Mutating a minibinder against a ketosteroid isomerase-related protein

The target is a ketosteroid isomerase-related protein from Ferrimonas.

Target sequence: MSTNPKPAWLLEFAVVWQQELSNHNLDALDSVYHSEMLFEDPSGQIHGRINFKAHLAKLYQNVDEASFQLHEPVVQDNQRVAQPWTMTLRHPRLAGGDPVYVEGISLLTAQSGKIVSHRDYFDMGEMLYESIPLVGPLVRLVKNRVSP

Starting minibinder: GDEERAEKLAIALRKGMALGAEYLYVLLFGNQDEEGEAKLQRILEKMIETYREYLSEEDYQKVMKEAEKQ

Modelled complex:
């Protein structure tokens, strides 16, 4: 069990992601992220806090809900943290509009109390994949044809 | 044999999941216009094609028609 204290920027990160962003307060990112930060996920890279805000603005505009619950982080030191989370996602095209849960982890690197690198990994599990329209029925049809 | 057939299916499922990830990315972060809708439609069609050899002609036509409604 880690005994390293949580850095102050991580406490603010948690407030921003769990409270401020769900209230569409994207400017709250300014208190936590360096202006020239790098964001990465499986689809690519986004350079700069302004572009990262625009990216997140599209997410919150496109979905009925995207809310984050942060779990206990792994704190290496004041500069490096691994932050696991669960995102609750609602979109009319996913699971008929029912909530879908996405598990992920953010690797965060800070300099002078501001995040300079944020890399997300998330799990495309069977439940998330089959929440996409037609995928559940399609997979069932395929499995039925290959089972003797 | 059965082992070769299972390996081909596993490859198809991995390709389908990669297309699923693309669908989600476009849905969550893409523009909500005619171009974005067309892209979502094309991804669903590509998913169906990935499984083509495992579908009867009847099932294939049904799922392609249903994808056009999405």
């Amino acid at each position: 069990m880690s005994t390293n204290p949580k850095p102050a920027w991580l406490l603010e990160f948690a407030v921003v992601w769990q409270q401020e962003l769900s209230n569409h307060n994207l400017d709250a990112l300014d208190s936590v992220y360096h202006s020239e930060m790098l964001f990465e996920d499986p689809s690519g890279q986004i350079h700069g806090r302004i572009n990262f805000k625009a990216h997140l603005a599209k997410l919150y505009q496109n979905v009925d809900e995207a809310s984050f619950q942060l779990h206990e982080p792994v704190v290496q030191d004041n500069q490096r943290v691994a932050q696991p989370w669960t995102m609750t996602l609602r979109h009319p095209r996913l699971a008929g509009g029912d909530p879908v849960y996405v598990e992920g982890i953010s690797l965060l690197t800070a300099q002078s109390g501001k995040i300079v690198s944020h890399r997300d990994y998330f799990d495309m599990g069977e439940m998330l994949y089959e929440s996409i329209p037609l995928v559940g029925p399609l997979v069932r049809l395929v499995k039925n044809r290959v089972s003797p | 044999g059965d082992e070769e057939r299972a390996e081909k299916l596993a490859i198809a499922l991995r390709k389908g999941m990669a297309l699923g990830a693309e669908y989600l990315y476009v849905l969550l972060f893409g523009n909500q216009d005619e171009e974005g809708e067309a892209k979502l439609q094309r991804i669903l069609e590509k998913m169906i094609e990935t499984y083509r050899e495992y579908l009867s002609e009847e099932d294939y036509q049904k799922v392609m028609k249903e994808a056009e409604k999405q």

All structures and binding outcomes here are computed predictions, judged by a model's score for the interface rather than by measurement.

Round 1 makes Y23D+E37Q+M47Y in the starting binder, the first baseline. Binder Y23 rests on target I132 and P133, E37 forms a salt bridge with target R93, and M47 touches target V135. The variant is far inferior by the score. It cannot be placed reliably on the target, so contacts offer no explanation, though losing an aromatic ring and a charge pair together is plausibly costly.

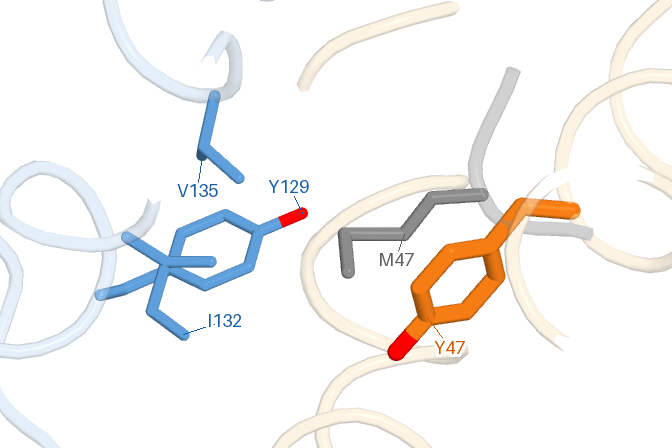
M47Y overlaid on the baseline pose, with the old side chain gray, the new one orange, and target Y129, I132 and V135 blue. Only one of the repeated predictions is pictured each time, with dashes for its possible hydrogen bonds; the discussion ignores those that don't recur across predictions.

Round 2 tries L24V+E37W+L55F. Binder L24 sits among target L94, M124 and L128, E37 pairs with target R93, and L55 meets target L138 and L141. The predicted effect is negative. V24 trades target L94 for I132, W37 lies against R93 without a charge to offer, and F55 trades target L141 for V142. The shorter reach at 24 or the lost salt bridge may be responsible.

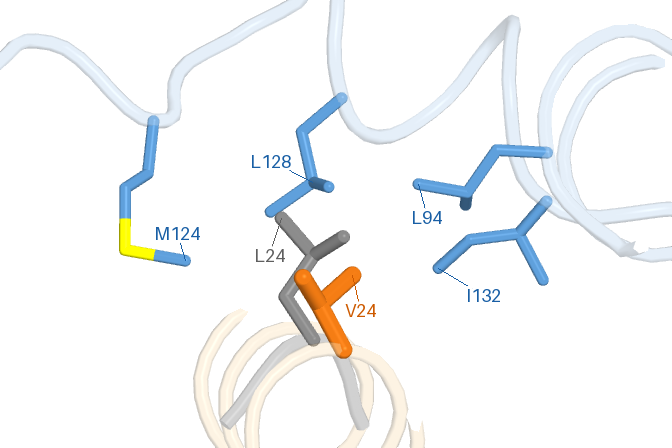
L24V beside target L94, M124, L128 and I132.

Round 3 introduces L9D+G16A+D33N. In the binder's first helix, L9 touches target V146 and the G16 backbone hydrogen-bonds to target Y129, while loop residue D33 has no steady partner. This variant is superior by the score and becomes the baseline, carrying all three mutations forward.

The binder shifts, leaving D9 just grazing target R145 and A16 grazing target V135 and L138. Hydrogen bonds to target S43 and Y129 disappear, but binder L13 gains target L138, and binder L44 and M47 gain target L134. The benefit may come from this new hydrophobic seating, although no single mutation can be credited.

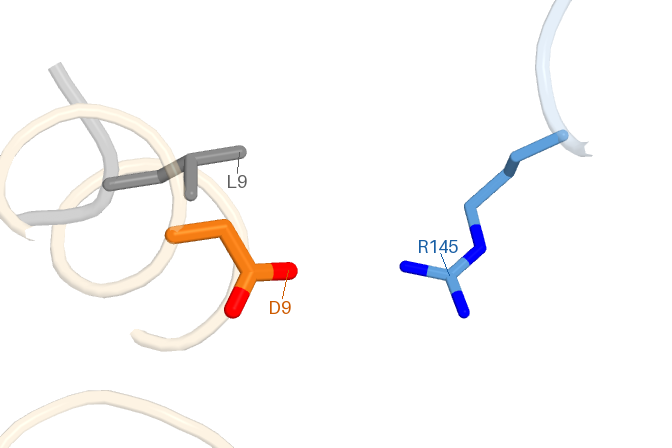
L9D near target R145, with the old binder overlaid on the new pose.

Round 4 tests L13Y+L24Y in the first helix, where L13 touches target L138 and L24 touches target L94, M124 and L128. The predicted effect is neutral, so the baseline stays. Y13 adds target V139 and V142, and Y24 gives up L94 for target L89 and F122. The rings seem to fit, but extra contact need not improve predicted binding.

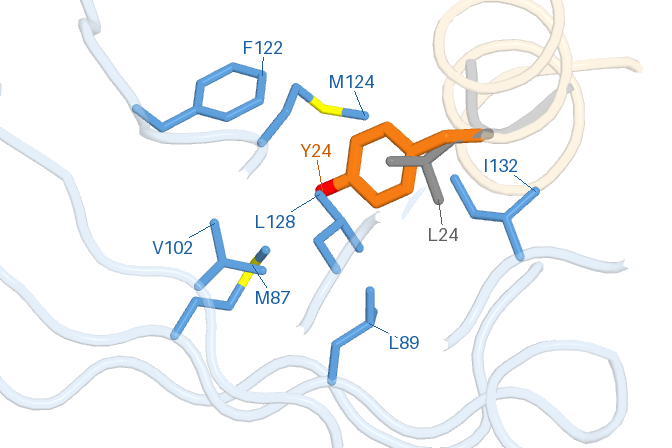
L24Y among target M87, L89, V102, F122, M124, L128 and I132.

Round 5 makes D9N+L27W+Q32R. Binder D9 grazes target R145, L27 lies against target H91, R93 and L94, and loop residue Q32 hydrogen-bonds to target N62. By the score, the result is greatly inferior. N9 makes only faint contacts, W27 gains a backbone hydrogen bond to R93 but loses H91, and R32 leaves N62 and approaches the positive R93. Charge repulsion and an oversized ring are both plausible causes.

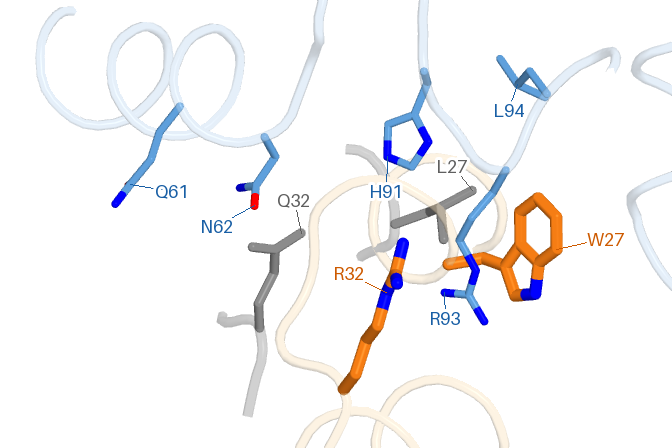
L27W and Q32R with target Q61, N62, H91, R93 and L94.

In round 6, D9L+A21L replaces two first-helix residues that only brush target R145 and M124, respectively. The variant is about level with the baseline. L9 settles on target L141 and V142 and L21 on M124, while binder R5 comes near the like-charged R145. Since leucine returns without clear cost, D9 alone may not explain round 3, though A21L could mask a loss.

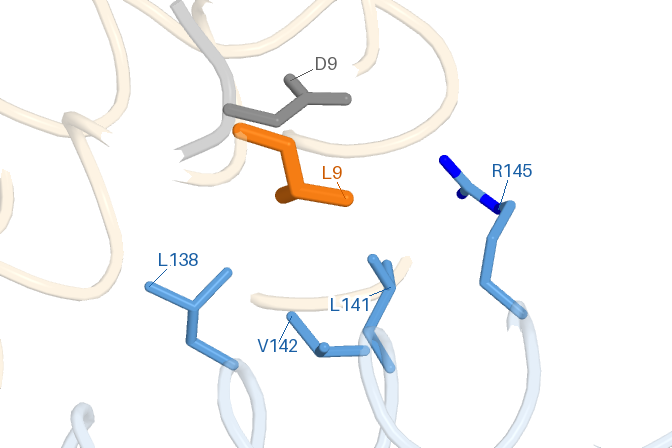
D9L near target L138, L141, V142 and R145.

Round 7 applies M17H+L24Q. Binder M17 leans on target Y129, and L24 occupies the patch formed by target L94, M124 and L128. The predicted effect is strongly negative. H17 leaves Y129 and scarcely reaches target V135 and V139, while Q24 keeps M124 and adds target M127 but loses both leucines. These more polar side chains probably suit the oily surface poorly, though their shares cannot be separated.

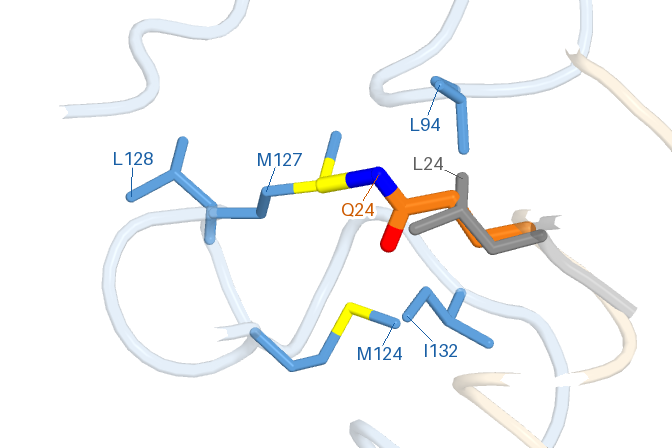
L24Q with target L94, M124, M127, L128 and I132.

Round 8 combines G20A+A21M+N31D. In the first helix, G20 skims target I132 and V135 and A21 skims target M124, while loop residue N31 hydrogen-bonds to target K58. The score hardly moves. A20 now nestles against target Y129, I132 and V135, M21 meets target F122 and M124, and D31 forms a salt bridge with K58. The contacts do not explain why these additions bring no gain.

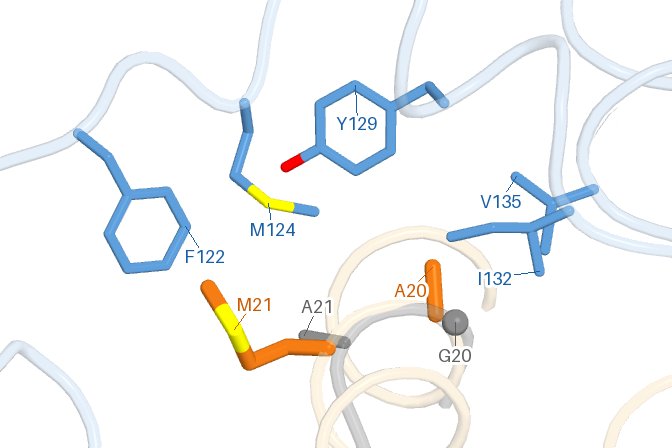
G20A and A21M facing target F122, M124, Y129, I132 and V135.

Round 9 tries L24W+L27E+V63L. Binder L24 and L27 share target L94, with L27 also covering target H91 and R93, and V63 in the third helix touches target P137 and L138. A large negative effect is predicted. W24 leaves target M124, spreads toward H91 and R93, and hydrogen-bonds to target S131 and the L128 backbone. E27 pairs with R93, but binder E37 loses that bridge, and L63 makes only light contact. The new polar bonds apparently fail to repay the disrupted packing.

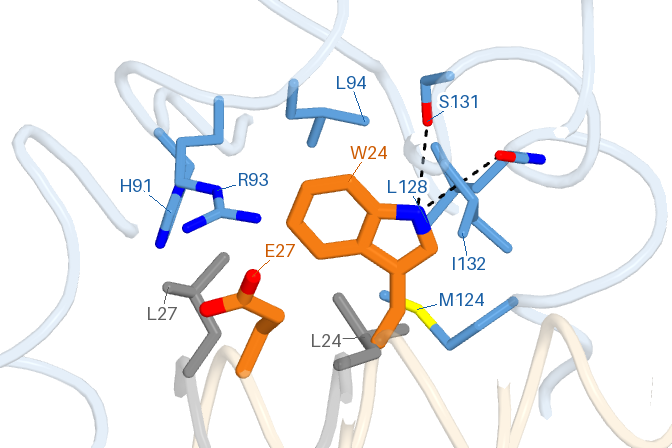
L24W and L27E with target H91, R93, L94, M124, L128, S131 and I132.

Round 10 makes A21M+F29Y+A38K. Binder A21 brushes target M124, F29 ends the first helix against target H55 and L59, and A38 has no steady contact. The variant is neither superior nor inferior. M21 rests on M124, Y29 keeps the same partners, and K38 stays free, suggesting that position 29 tolerates a hydroxyl on its ring.

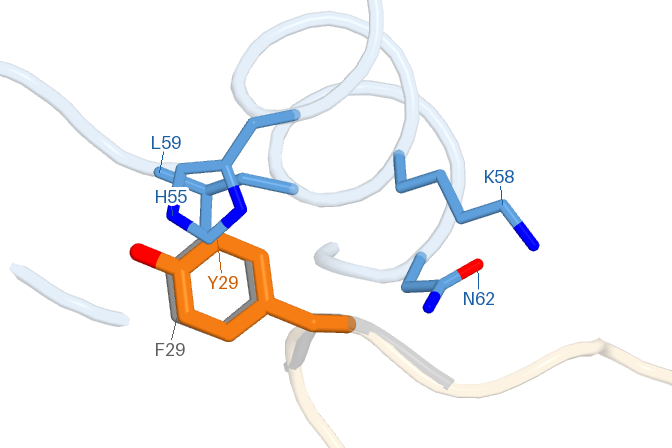
F29Y beside target H55, K58, L59 and N62.

Round 11 tests R5Q+K8R+N31D. Binder R5 and K8 lack lasting contacts, and N31 hydrogen-bonds to target K58. The predicted effect is negligible. Q5 and R8 remain unengaged, and D31 again bridges to K58. The cost of stripping water from the charges may offset their attraction.

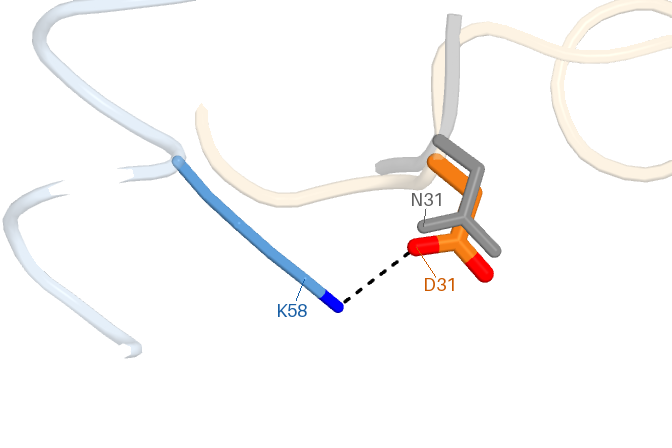
N31D next to target K58.

Round 12 introduces M47Y+E66D. In the second helix, M47 touches target L134 and V135, and in the third, E66 touches target P137 and pairs with target R140. The score rates this variant inferior. Both replacements keep those partners, but binder I48 loses L134. The rigid tyrosine may disturb its neighbor's packing, although the shorter acid could also contribute.

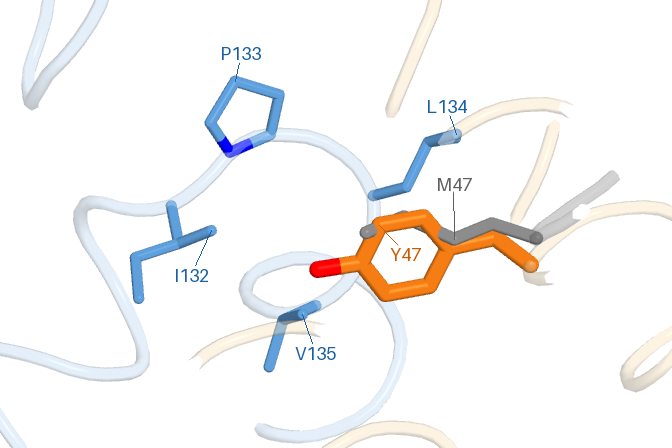
M47Y against target I132, P133, L134 and V135.

In round 13, N31D+Q32N alters the binder loop, where N31 and Q32 hydrogen-bond to target K58 and N62, respectively. Predicted binding is essentially unchanged. D31 makes its salt bridge, while the shorter N32 hardly reaches N62. Since D31 has so far appeared only in neutral variants, the Q32 hydrogen bond seems dispensable.

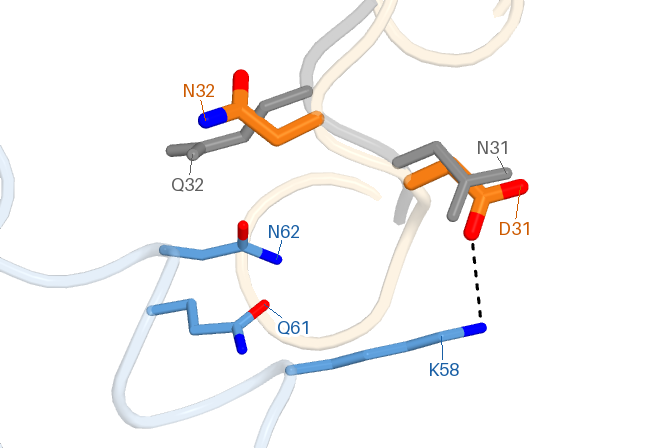
Q32N and N31D with target K58, Q61 and N62.

Round 14 applies I11E+A38K to first- and second-helix residues without steady target contacts. The variant scores on a par with the baseline. Neither new side chain engages the target, which probably explains why the added charges matter little.

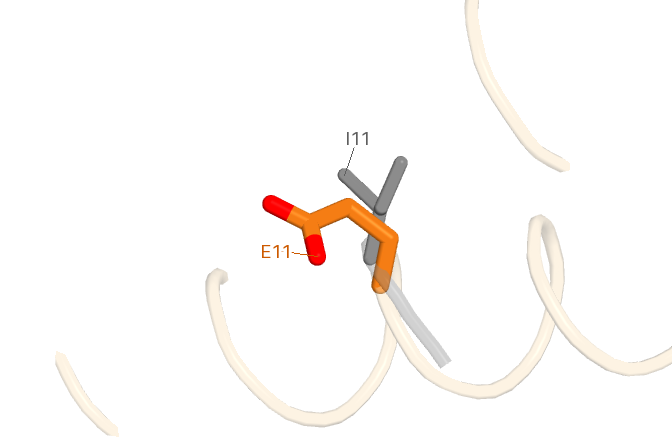
I11E, with no target residue close enough to draw.

Round 15 makes M17W+F29M+D59M. Binder M17 touches target Y129, F29 touches target H55 and L59, and D59 in the third helix rests on target L141 while pairing with target R145. Here the predicted effect is negative. All three keep their neighbors, but M59 cannot form the salt bridge, M29 lacks a ring, and binder Y25 loses H55. Any of these, or the bulk of W17, could account for the decline.

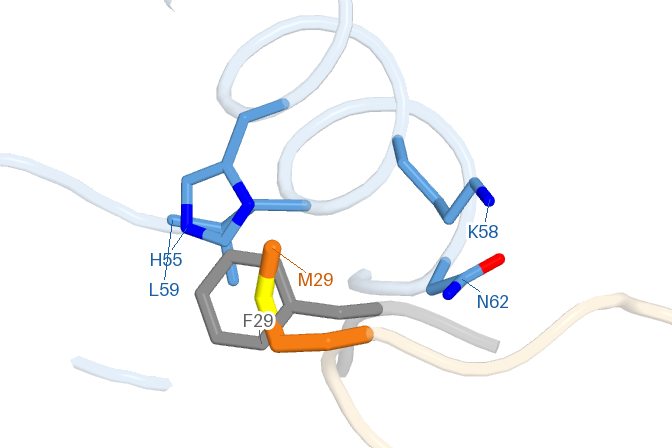
F29M beside target H55, K58, L59 and N62.

Round 16 tries L13M+M17R+E66R. Binder L13 touches target L138, M17 touches target Y129, and E66 meets target P137 and R140. The result is comparable by the score. M13 adds target V139 and V142, R17 stays on Y129, and R66 keeps P137 while facing the like-charged R140. That salt bridge appears unnecessary unless M13 compensates, and position 17 can evidently hold a long charged side chain.

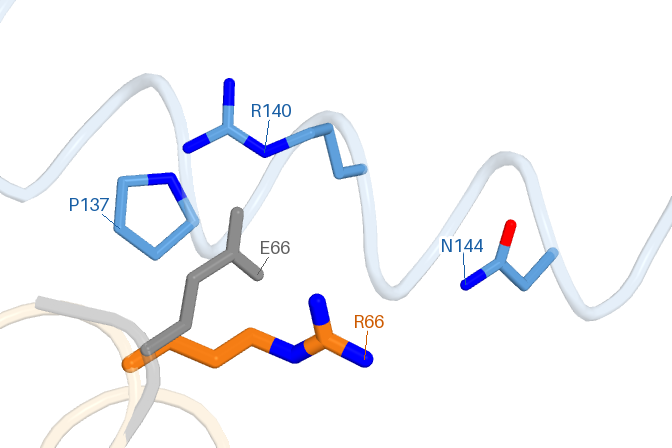
E66R near target P137, R140 and N144.

Round 17 tests L28W+N31E. Near the end of the first helix, L28 lies against target L59 and L89 and makes a backbone hydrogen bond to target N62, while N31 hydrogen-bonds to target K58. The predicted effect is positive, and both mutations join the baseline.

W28 keeps the leucine's contacts and extends to target L128, and E31 forms a salt bridge with K58. Binder L24 also gains target I132, while binder Y25 loses target H55. Because a similar bridge from D31 brought no evident gain, fuller hydrophobic packing by tryptophan is the likelier cause, but the longer glutamate may contribute too.

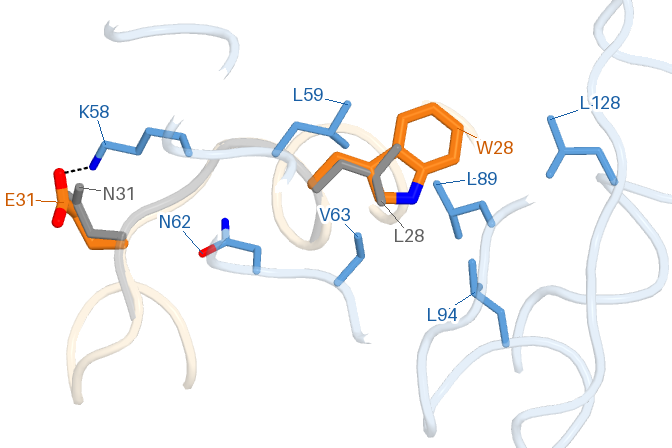
L28W and N31E with target K58, L59, N62, V63, L89, L94 and L128.

The best design overall carries L9D+G16A+L28W+N31E+D33N. It is superior to the start by the score, and its interface is predicted with confidence.

Final sequence: GDEERAEKDAIALRKAMALGAEYLYVLWFGEQNEEGEAKLQRILEKMIETYREYLSEEDYQKVMKEAEKQ

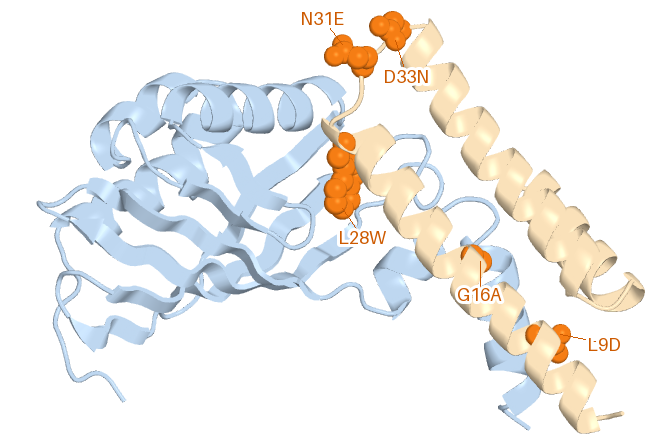
The final complex, with the target pale blue, the binder pale orange, and side chains that differ from the start as orange spheres.

For this target, the predictions favor a hydrophobic cluster at the end of the binder's first helix. That means leucine at 24 against target L94, M124 and L128 (tyrosine is tolerated), leucine at 27 against target H91, R93 and L94, tryptophan at 28 spanning target L59, L89 and L128, and an aromatic ring at 29. They also favor covering target L134, V135 and L138 with binder L13, L44, M47, I48 and Y51, and a long, flexible side chain at 17 against target Y129. Acids at binder 31, 37 and 59 complement target K58, R93 and R145, though a new salt bridge does not guarantee a gain.

The substitutions to avoid, each seen only alongside other mutations, are valine, glutamine or tryptophan at 24, tryptophan or glutamate at 27, tyrosine at 47, and arginine at 32 beside target R93. Losing the rings at 23 and 29 or the acids at 37 and 59 also accompanies weaker predicted binding, while changes at noncontacting positions such as 8, 11 and 38 offer little.